# Refining a Nanobody Against an Isoleucine-Patch Acetyltransferase-Like Protein

## The surface and the starting binder

The surface covered here is mixed. Its centre offers a phenylalanine, a histidine and a valine, flanked by a stretch of leucine, proline and glycine, while acidic and basic residues lie towards one edge. A binder therefore needs apolar and aromatic side chains in some places and well-placed polar or charged ones in others. The target is a carbonic anhydrase or acetyltransferase of the isoleucine patch superfamily, from Lachnospiraceae, a group known for its left-handed β-helix fold. All the structures and outcomes below came from computation; no change in binding was measured in the laboratory.

Target sequence: MREPVIDKKAYIAKSADVCGDVTIGPMCSVWNHATIRGDRDSITIGEGSNIQDNAVVHEEKGLPVTIGKYVTVGHSAIVHGSFVDDYTLIGMHATIMNGCHIGKNCIIGAGALVTENTVIPDDSLVLGMPAKVVKKVSDEQKAHFKENAMRYVQEAMELLED

The binder is a nanobody, a single antibody domain that makes most of its contacts through three loops, CDR1, CDR2 and CDR3. Residues in both chains are numbered sequentially from the first one shown.

Starting nanobody sequence: EVQLVESGGGLVQPGGSLRLSCAASGSISNILFMAWYRQAPGKGRELVAGIWAKGHAIYADSVKGRFTISRDNAKNTLYLQMNSLRPEDTAVYYCAFAPPNRRAPRLYYYWGQGTLVTVSS

The predicted pose of the binder on its target:
Amino acid sequence: MREPVIDKKAYIAKSADVCGDVTIGPMCSVWNHATIRGDRDSITIGEGSNIQDNAVVHEEKGLPVTIGKYVTVGHSAIVHGSFVDDYTLIGMHATIMNGCHIGKNCIIGAGALVTENTVIPDDSLVLGMPAKVVKKVSDEQKAHFKENAMRYVQEAMELLED
Amino acid sequence: EVQLVESGGGLVQPGGSLRLSCAASGSISNILFMAWYRQAPGKGRELVAGIWAKGHAIYADSVKGRFTISRDNAKNTLYLQMNSLRPEDTAVYYCAFAPPNRRAPRLYYYWGQGTLVTVSS
Repeated sequence: MREPVIDKKAYIAKSADVCGDVTIGPMCSVWNHATIRGDRDSITIGEGSNIQDNAVVHEEKGLPVTIGKYVTVGHSAIVHGSFVDDYTLIGMHATIMNGCHIGKNCIIGAGALVTENTVIPDDSLVLGMPAKVVKKVSDEQKAHFKENAMRYVQEAMELLED
Repeated sequence: EVQLVESGGGLVQPGGSLRLSCAASGSISNILFMAWYRQAPGKGRELVAGIWAKGHAIYADSVKGRFTISRDNAKNTLYLQMNSLRPEDTAVYYCAFAPPNRRAPRLYYYWGQGTLVTVSS
């Protein structure tokens, strides 16, 4: 099992567990009790993304996790064996199952279950169990969630300076 | 430097078939994910199909059962077999390769220039 490659400008909370073939880019933050385990394939987390408290990121052989830049993985969310493009928000307690491709600027609602092999187009608001695209994300929502991601970047940078 | 070149587009009647190819020039190894995107006039670019290195494939709902994605890892070549084509499939089709780059933050590092598919009666 490879050792994680973590950018020096990434904040990893003491209680988080990051192990295996995991690459974490600059300005990322991984919060309390999050688990990121790359023991069957690989996990890549792009610049400025935040993996919040108790979230789980895990993959499957042949289905690596790729998380883009400025992605929010909310509290207790699960991202498993899937591809999550830039600026997407995975709401708290949502589950992304194996083989999914989540486009850019999406909002996956709290508690949503995105079932295996689901393709979510860019700019989608997704709700429910099983999850469905309910409408397009507005420009105002996109700006709001980009600001939220930047707040996590600011918090991470401040913690690293301390 | 890596360039992606799509081919196989053209004009076809509804119900017809086309096979798209995307070949990479240059040396690429360990490409995690290869995908076909399309962009219709006045619309955003959307994922049509994707395939991981071990062969797991995914499809947009609009093309499931009609399109088949495949890849040849030895040749770094991506294919899309498009059957039962509809006017709604008319678009410029692009390929995208996501190589494993432990230091790069971007998901798609390489894009092709596009190939036009027109489905018209």

In the starting model, binder F33 in CDR1 lay against target F83 and H101, and binder L47, a framework residue, covered target H101 and V119. From CDR2, W52 met target L63, P64 and G99, K54 rested on G62, H56 touched L63 and hydrogen-bonded to N117, and I58 contacted N117 and V119. From CDR3, R102 formed a salt bridge with target D21 although target R2, of like charge, was close by. P105 contacted target E47, and Y108 lay against target F83.

Each candidate below carried one or more mutations and was compared with the incumbent, the best design up to that point.

## F33Q

The first candidate replaced the CDR1 phenylalanine with glutamine. F33Q was predicted to diminish binding severely, and the starting design remained the incumbent. F33 had been in contact with target F83 and H101, two ring-bearing residues. With Q33, the model no longer gave a dependable placement of the binder. A likely reason is that glutamine's polar amide is a poor substitute for an aromatic ring beside F83.

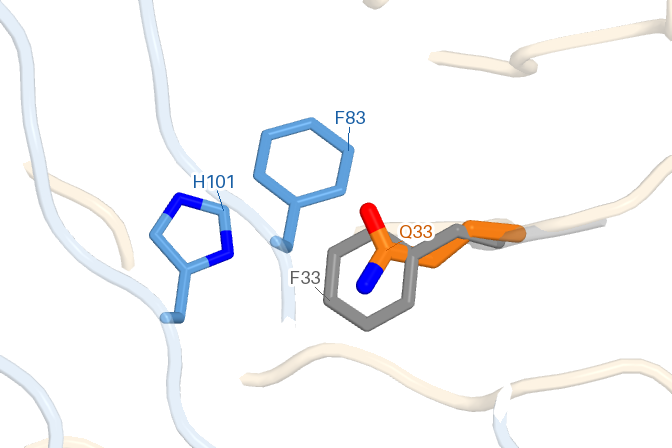
Close-up of F33Q with target F83 and H101; the old side chain is gray, the new one orange and the target's residues blue. Each close-up shows one of several predicted models, with close polar atoms joined by dashes; the text goes by what most predictions agree on, which may be fewer bonds.

## Y59K

The next mutation, Y59K, lay at the end of CDR2. It was predicted to leave binding essentially unchanged, so the incumbent was kept. Y59 had only grazed target V119, and K59 did the same. The side chain changed greatly, from an aromatic ring to a flexible positive chain, but a position with so little contact probably has little influence on binding.

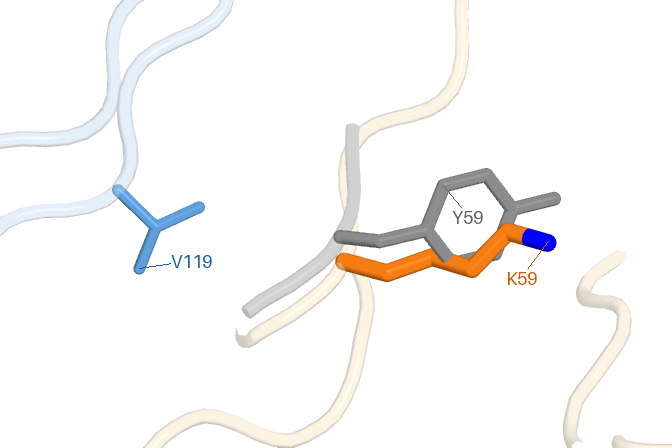
Close-up of Y59K with target V119.

## Y108M

In CDR3, Y108M exchanged an aromatic residue for a flexible, apolar one. The mutation was predicted to diminish binding by a large margin and was not carried forward. Y108 had rested against target F83, whereas M108 came with no trustworthy docked arrangement. Methionine is also apolar, so greasiness alone did not appear to be enough; the loss of the aromatic ring is a plausible cause.

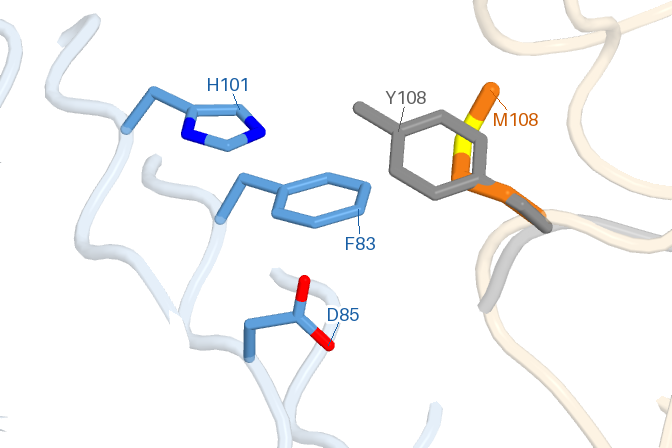
Close-up of Y108M with target F83, D85 and H101.

## I58R

I58R put a long, positively charged side chain in place of a branched apolar one in CDR2. Binding was predicted to diminish drastically, and the incumbent stood. I58 had been in contact with target N117 and V119. The arginine model offered no reliable position for the binder, perhaps because a charged side chain is costly to bury next to the apolar V119.

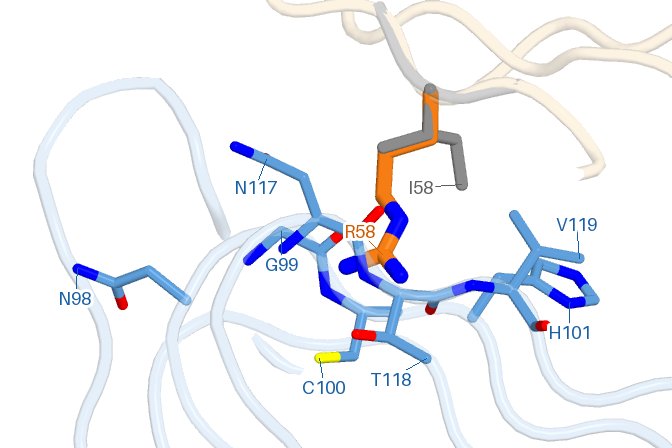
Close-up of I58R, laid onto the earlier design's pose, with target N98, G99, C100, H101, N117, T118 and V119.

## Y108N

Position 108 was then tested with asparagine, a small polar residue. Y108N, too, was predicted to diminish binding greatly, leaving the incumbent in place. The original tyrosine's contact with target F83 was again replaced by an unsettled model. Asparagine has neither the ring nor the bulk of tyrosine, so it probably had little to offer the phenylalanine opposite.

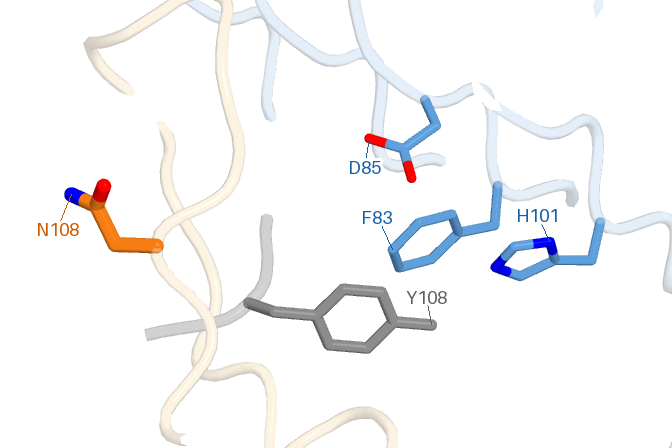
Close-up of Y108N, laid onto the earlier design's pose, with target F83, D85 and H101.

## N101D

N101D replaced a neutral CDR3 side chain with a negatively charged one of nearly the same size. It was predicted to diminish binding strongly, and the incumbent was retained. N101 had made no lasting contact with the target, and the model with D101 failed to place the binder dependably. The contacts do not explain so large an effect. Because size barely changed, the added charge is the natural suspect, but how it acted is unclear.

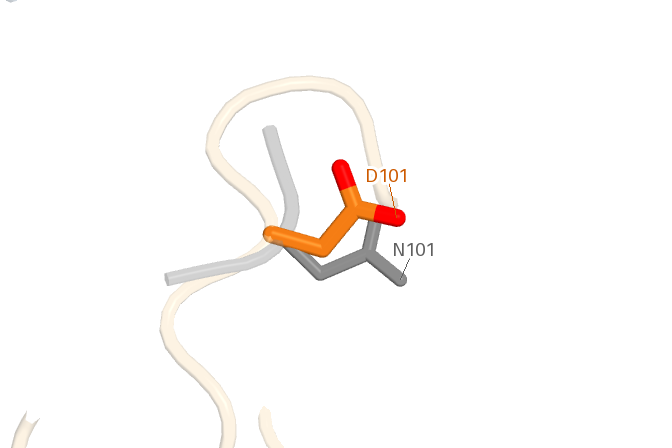
Close-up of N101D, with no target residue close enough to be drawn.

## I58V

Position 58 was revisited with I58V, which trimmed the side chain slightly while keeping it branched and apolar. This candidate was predicted to boost binding clearly and became the new incumbent. V58 kept the contacts with target N117 and V119. Elsewhere in the binder, R102 gained contact with target T23, and the backbone of P105 gained a hydrogen bond to target K69. The slightly smaller side chain may have let the binder settle better, though the contacts at position 58 itself were the same.

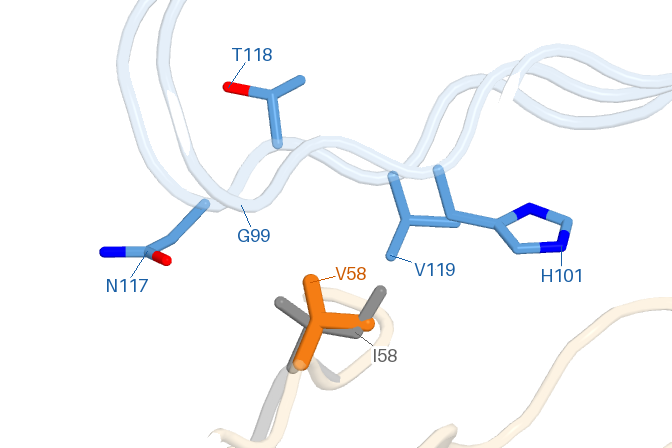
Close-up of I58V with target G99, H101, N117, T118 and V119.

## K54L, V58I and R102K

Three mutations were combined in the next candidate: K54L and V58I in CDR2, and R102K in CDR3. Together they were predicted to diminish binding severely, so the incumbent with V58 was kept. In that design K54 lay on target G62, V58 touched N117 and V119, and R102 contacted T23. None of the three replacements was placed with any certainty. V58I merely restored the starting residue, so it seems unlikely to account for the whole loss, but this candidate cannot divide the blame.

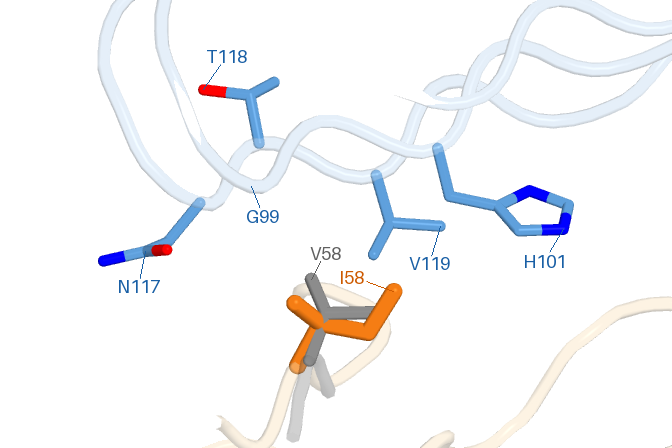
Close-up of V58I with target G99, H101, N117, T118 and V119.

## W52F, Y59D and P105I

Another triple candidate joined W52F and Y59D in CDR2 to P105I in CDR3. Its predicted effect was to diminish binding drastically, and the incumbent did not change. W52 had covered target L63, P64 and G99, Y59 had scarcely met V119, and the backbone of P105 had hydrogen-bonded to K69. All of these contacts became uncertain in the new model. Phenylalanine is smaller than tryptophan and may cover less of the target, but the separate effects cannot be disentangled.

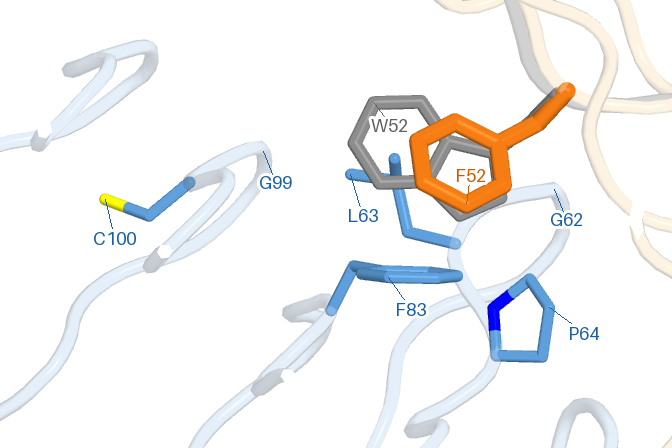
Close-up of W52F, laid onto the earlier design's pose, with target G62, L63, P64, F83, G99 and C100.

## Y108F

Y108F kept the aromatic ring at position 108 and removed only its hydroxyl group. The mutation was predicted to diminish binding, though less severely than methionine or asparagine had, and the incumbent remained. There, Y108 had both touched target F83 and hydrogen-bonded to target H101; F108 held no lasting contact with the target. Binder A98 also lost its contact with F83, and the backbone of P105 lost its hydrogen bond to K69. Phenylalanine cannot replace a hydrogen bond made through tyrosine's hydroxyl, which may explain part of the drop.

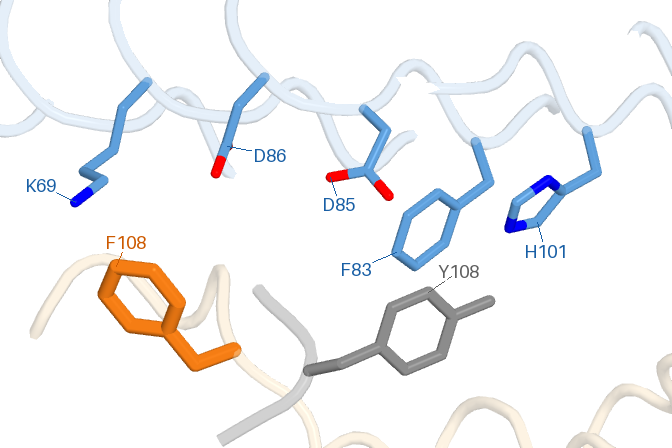
Close-up of Y108F with target K69, F83, D85, D86 and H101.

## K54S

K54S exchanged a long, positively charged CDR2 side chain for a small, polar one. It was predicted to boost binding plainly, and this design became the incumbent. K54 had rested on target G62. S54 stayed in contact with that glycine, and its side chain added a hydrogen bond to the glycine's backbone. The rest of the interface shifted as well. Binder P105 gained contact with target T23, while Y109 gained contact with F83 and a hydrogen bond to H101. In exchange, R102 lost T23, the backbone of P105 lost its bond to K69, and Y108 lost F83. A compact polar side chain probably suits the space beside G62.

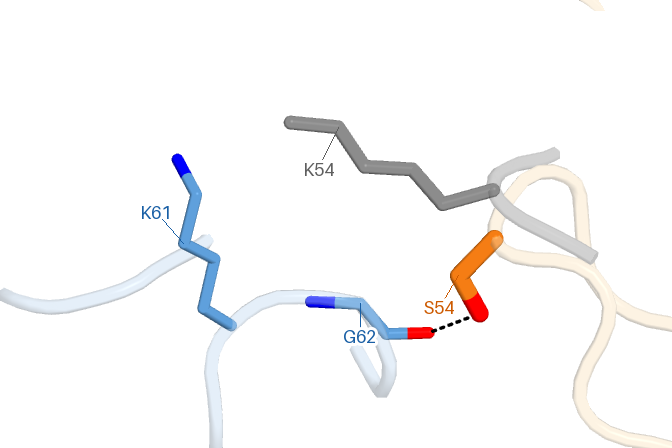
Close-up of K54S with target K61 and G62.

## S54D, R103Y and P105A

The next candidate carried S54D in CDR2 together with R103Y and P105A in CDR3. The combination was predicted to diminish binding by a wide margin, and the incumbent was left as it was. S54 had been bonded to the backbone of target G62, R103 had made no lasting contact, and P105 had touched T23, T44 and I45. The new model gave no firm position for any of the replacements. Alanine is smaller than proline and could have cost some contact, but S54D and R103Y changed charge at the same time, so no single cause can be named.

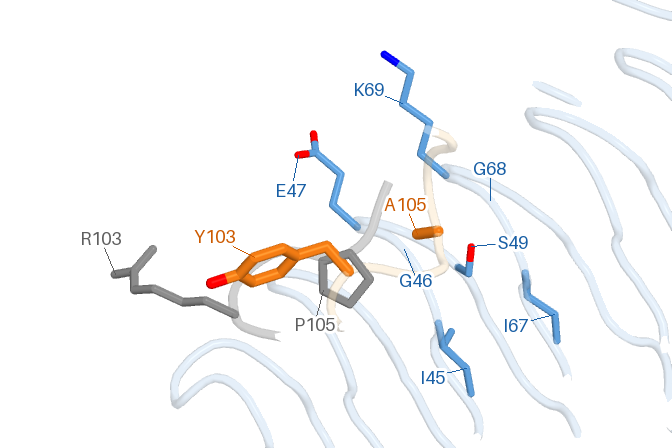
Close-up of P105A and R103Y, laid onto the earlier design's pose, with target I45, G46, E47, S49, I67, G68 and K69.

## S54Y

S54Y tested a large aromatic residue at position 54 on its own. It was predicted to diminish binding severely, so S54 was kept in the incumbent. The serine's contact with target G62 and its hydrogen bond to the glycine's backbone gave way to an unreliable model. Tyrosine also has a hydroxyl group, so size is the likelier problem.

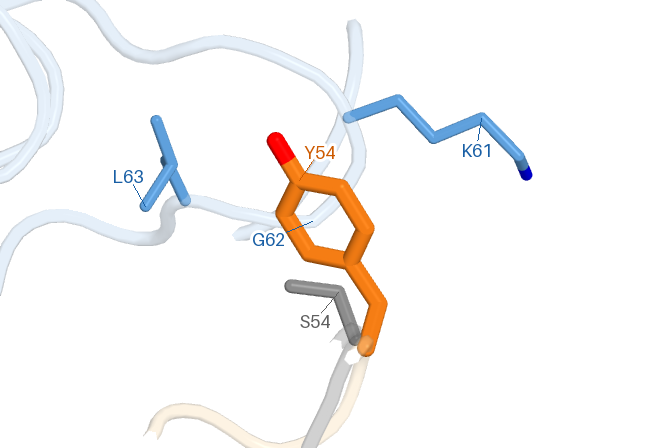
Close-up of S54Y, laid onto the earlier design's pose, with target K61, G62 and L63.

## L32D

L32D introduced a negative charge in CDR1, replacing an apolar leucine. Binding was predicted to diminish greatly, and the incumbent held its place. L32 had only brushed target P64, and no dependable arrangement emerged with D32. A charge near an apolar proline may be unfavorable, although so slight a contact hardly accounts for the size of the loss.

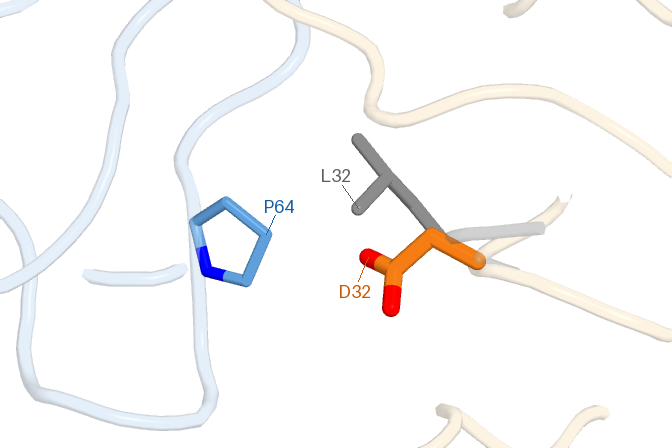
Close-up of L32D, laid onto the earlier design's pose, with target P64.

## L32Y

The same CDR1 position was then given tyrosine. L32Y was predicted to leave binding at about the same level, and the incumbent was not replaced. Where L32 had just reached target P64, Y32 lay against target T66. Meanwhile, binder Y109 lost its hydrogen bond to target H101. The new contact and the lost one may roughly have offset each other.

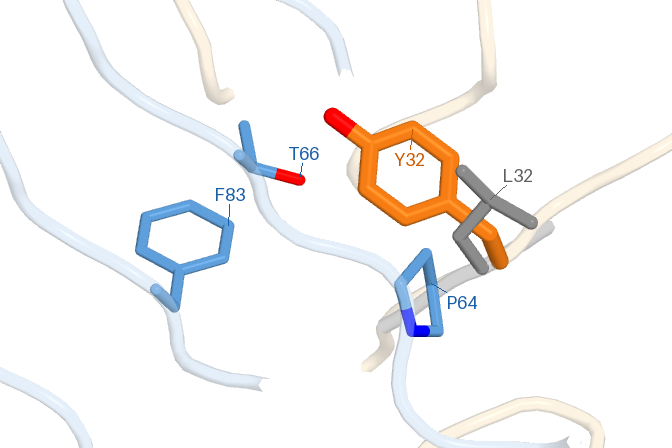
Close-up of L32Y with target P64, T66 and F83.

## A53S, P100R and Y109R

This candidate combined A53S in CDR2 with P100R and Y109R in CDR3. Together the mutations were predicted to boost binding clearly, and the triple mutant became the incumbent. Neither A53 nor S53 held a lasting contact with the target. P100 had made none either, but R100 formed a salt bridge with target D21, despite the like charge of target R2 nearby. Y109 had touched F83 and hydrogen-bonded to H101, and R109 gave up both contacts. The new attraction between R100 and D21 is the most visible possible source of the gain, but the three mutations were not tested separately.

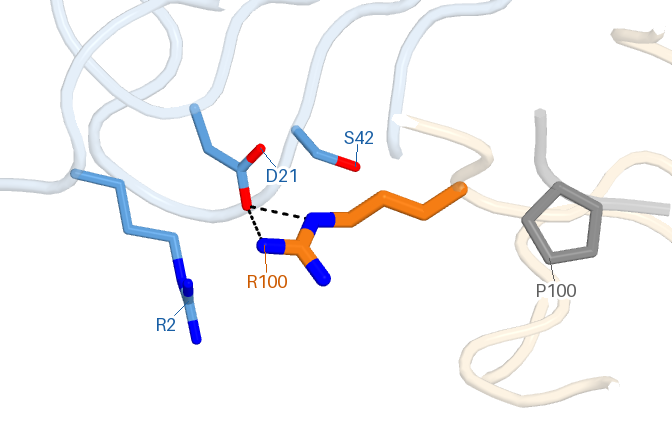
Close-up of P100R with target R2, D21 and S42.

## R102H

R102H replaced a charged arginine in CDR3 with a smaller, aromatic histidine. The mutation was predicted to boost binding clearly, making this design the new incumbent. R102 had formed a salt bridge with target D21 while lying close to the like-charged R2. H102 instead contacted target T23 and G25. Since R100 could already pair with D21, a second arginine there was probably of limited value, and removing it took one positive charge away from R2.

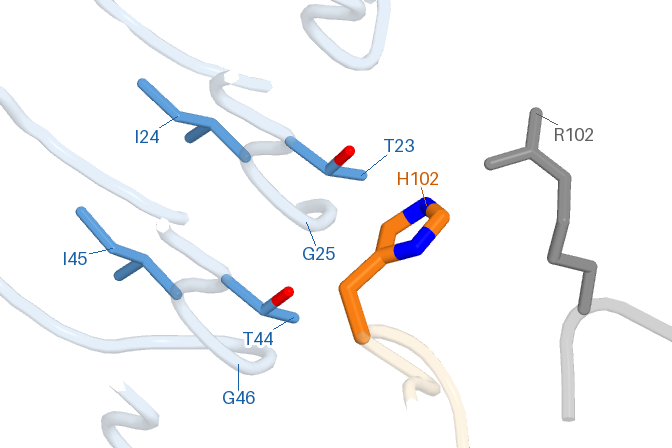
Close-up of R102H, with the old binder laid onto the new pose, and target T23, I24, G25, T44, I45 and G46.

## A57T

A57T added a little bulk and a hydroxyl group in CDR2. It was predicted to diminish binding, and the incumbent was retained. Both A57 and T57 made only marginal contact with target N117, so the local contacts do not explain the result. Elsewhere, binder R103 lost its salt bridge with target D7, which may have contributed.

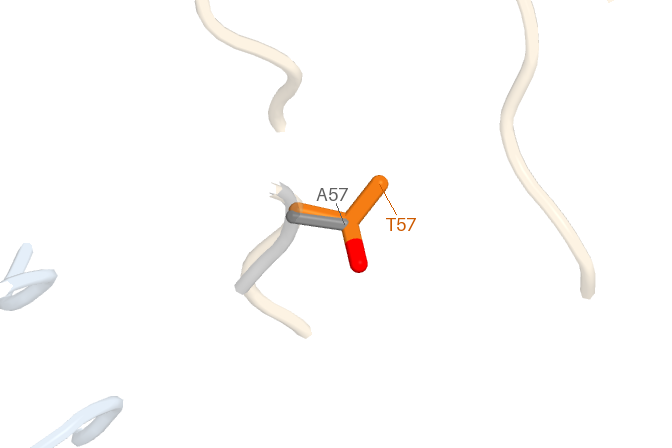
Close-up of A57T, with no target residue close enough to be drawn.

## The best design

The overall best was the design completed by R102H. It differed from the starting nanobody by A53S, K54S, I58V, P100R, R102H and Y109R, and was predicted to boost binding greatly relative to it.

Best nanobody sequence: EVQLVESGGGLVQPGGSLRLSCAASGSISNILFMAWYRQAPGKGRELVAGIWSSGHAVYADSVKGRFTISRDNAKNTLYLQMNSLRPEDTAVYYCAFAPRNHRAPRLYRYWGQGTLVTVSS

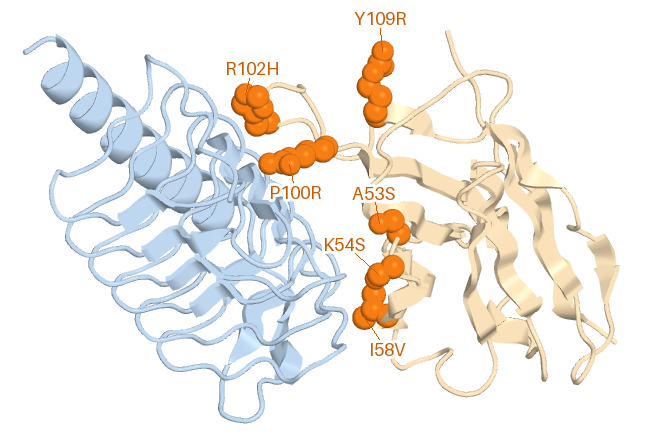
The whole final complex, with the target in pale blue, the binder in pale orange and the side chains that differ from the start as orange spheres.

## What this target wants from a binder

The predictions favor an aromatic and apolar core around target F83 and H101. Binder F33 serves it from CDR1, where glutamine was predicted to be a poor replacement. Y108 serves it from CDR3, touching F83 and hydrogen-bonding to H101; there, methionine, asparagine and phenylalanine all fell short, which favors a ring with its hydroxyl group. Binder L47, A98 and L107 add apolar contact, though none of them was varied.

Along CDR2, each position has its own needs. Beside target G62, position 54 favors small, polar serine over lysine, and bulky tyrosine is best avoided. Leucine and aspartate also fared badly there, but only alongside other mutations. Next to target N117 and V119, position 58 favors a compact, branched, apolar side chain: valine was predicted to improve on isoleucine, and arginine was strongly disfavored. W52 covers target L63, P64, S82 and G99, and it seems wise to keep it, although phenylalanine was tried there only in combination. H56, which contacts L63 and hydrogen-bonds to N117, was never varied.

At the charged edge, an arginine at position 100 can pair with target D21 and also hydrogen-bond to T23, T44 and the backbone of I43. Its benefit was seen only together with A53S and Y109R. With R100 in place, histidine at position 102, against T23 and G25, was favored over a second arginine near R2. R103 is worth protecting for its salt bridge with D7, as is the hydrogen bond from the backbone of P105 to K69, though neither was tested alone.

Finally, few contacts do not always mean freedom to mutate. Y59K and L32Y were tolerated, but the predictions warn against a negative charge at position 32 or 101, and against threonine at position 57.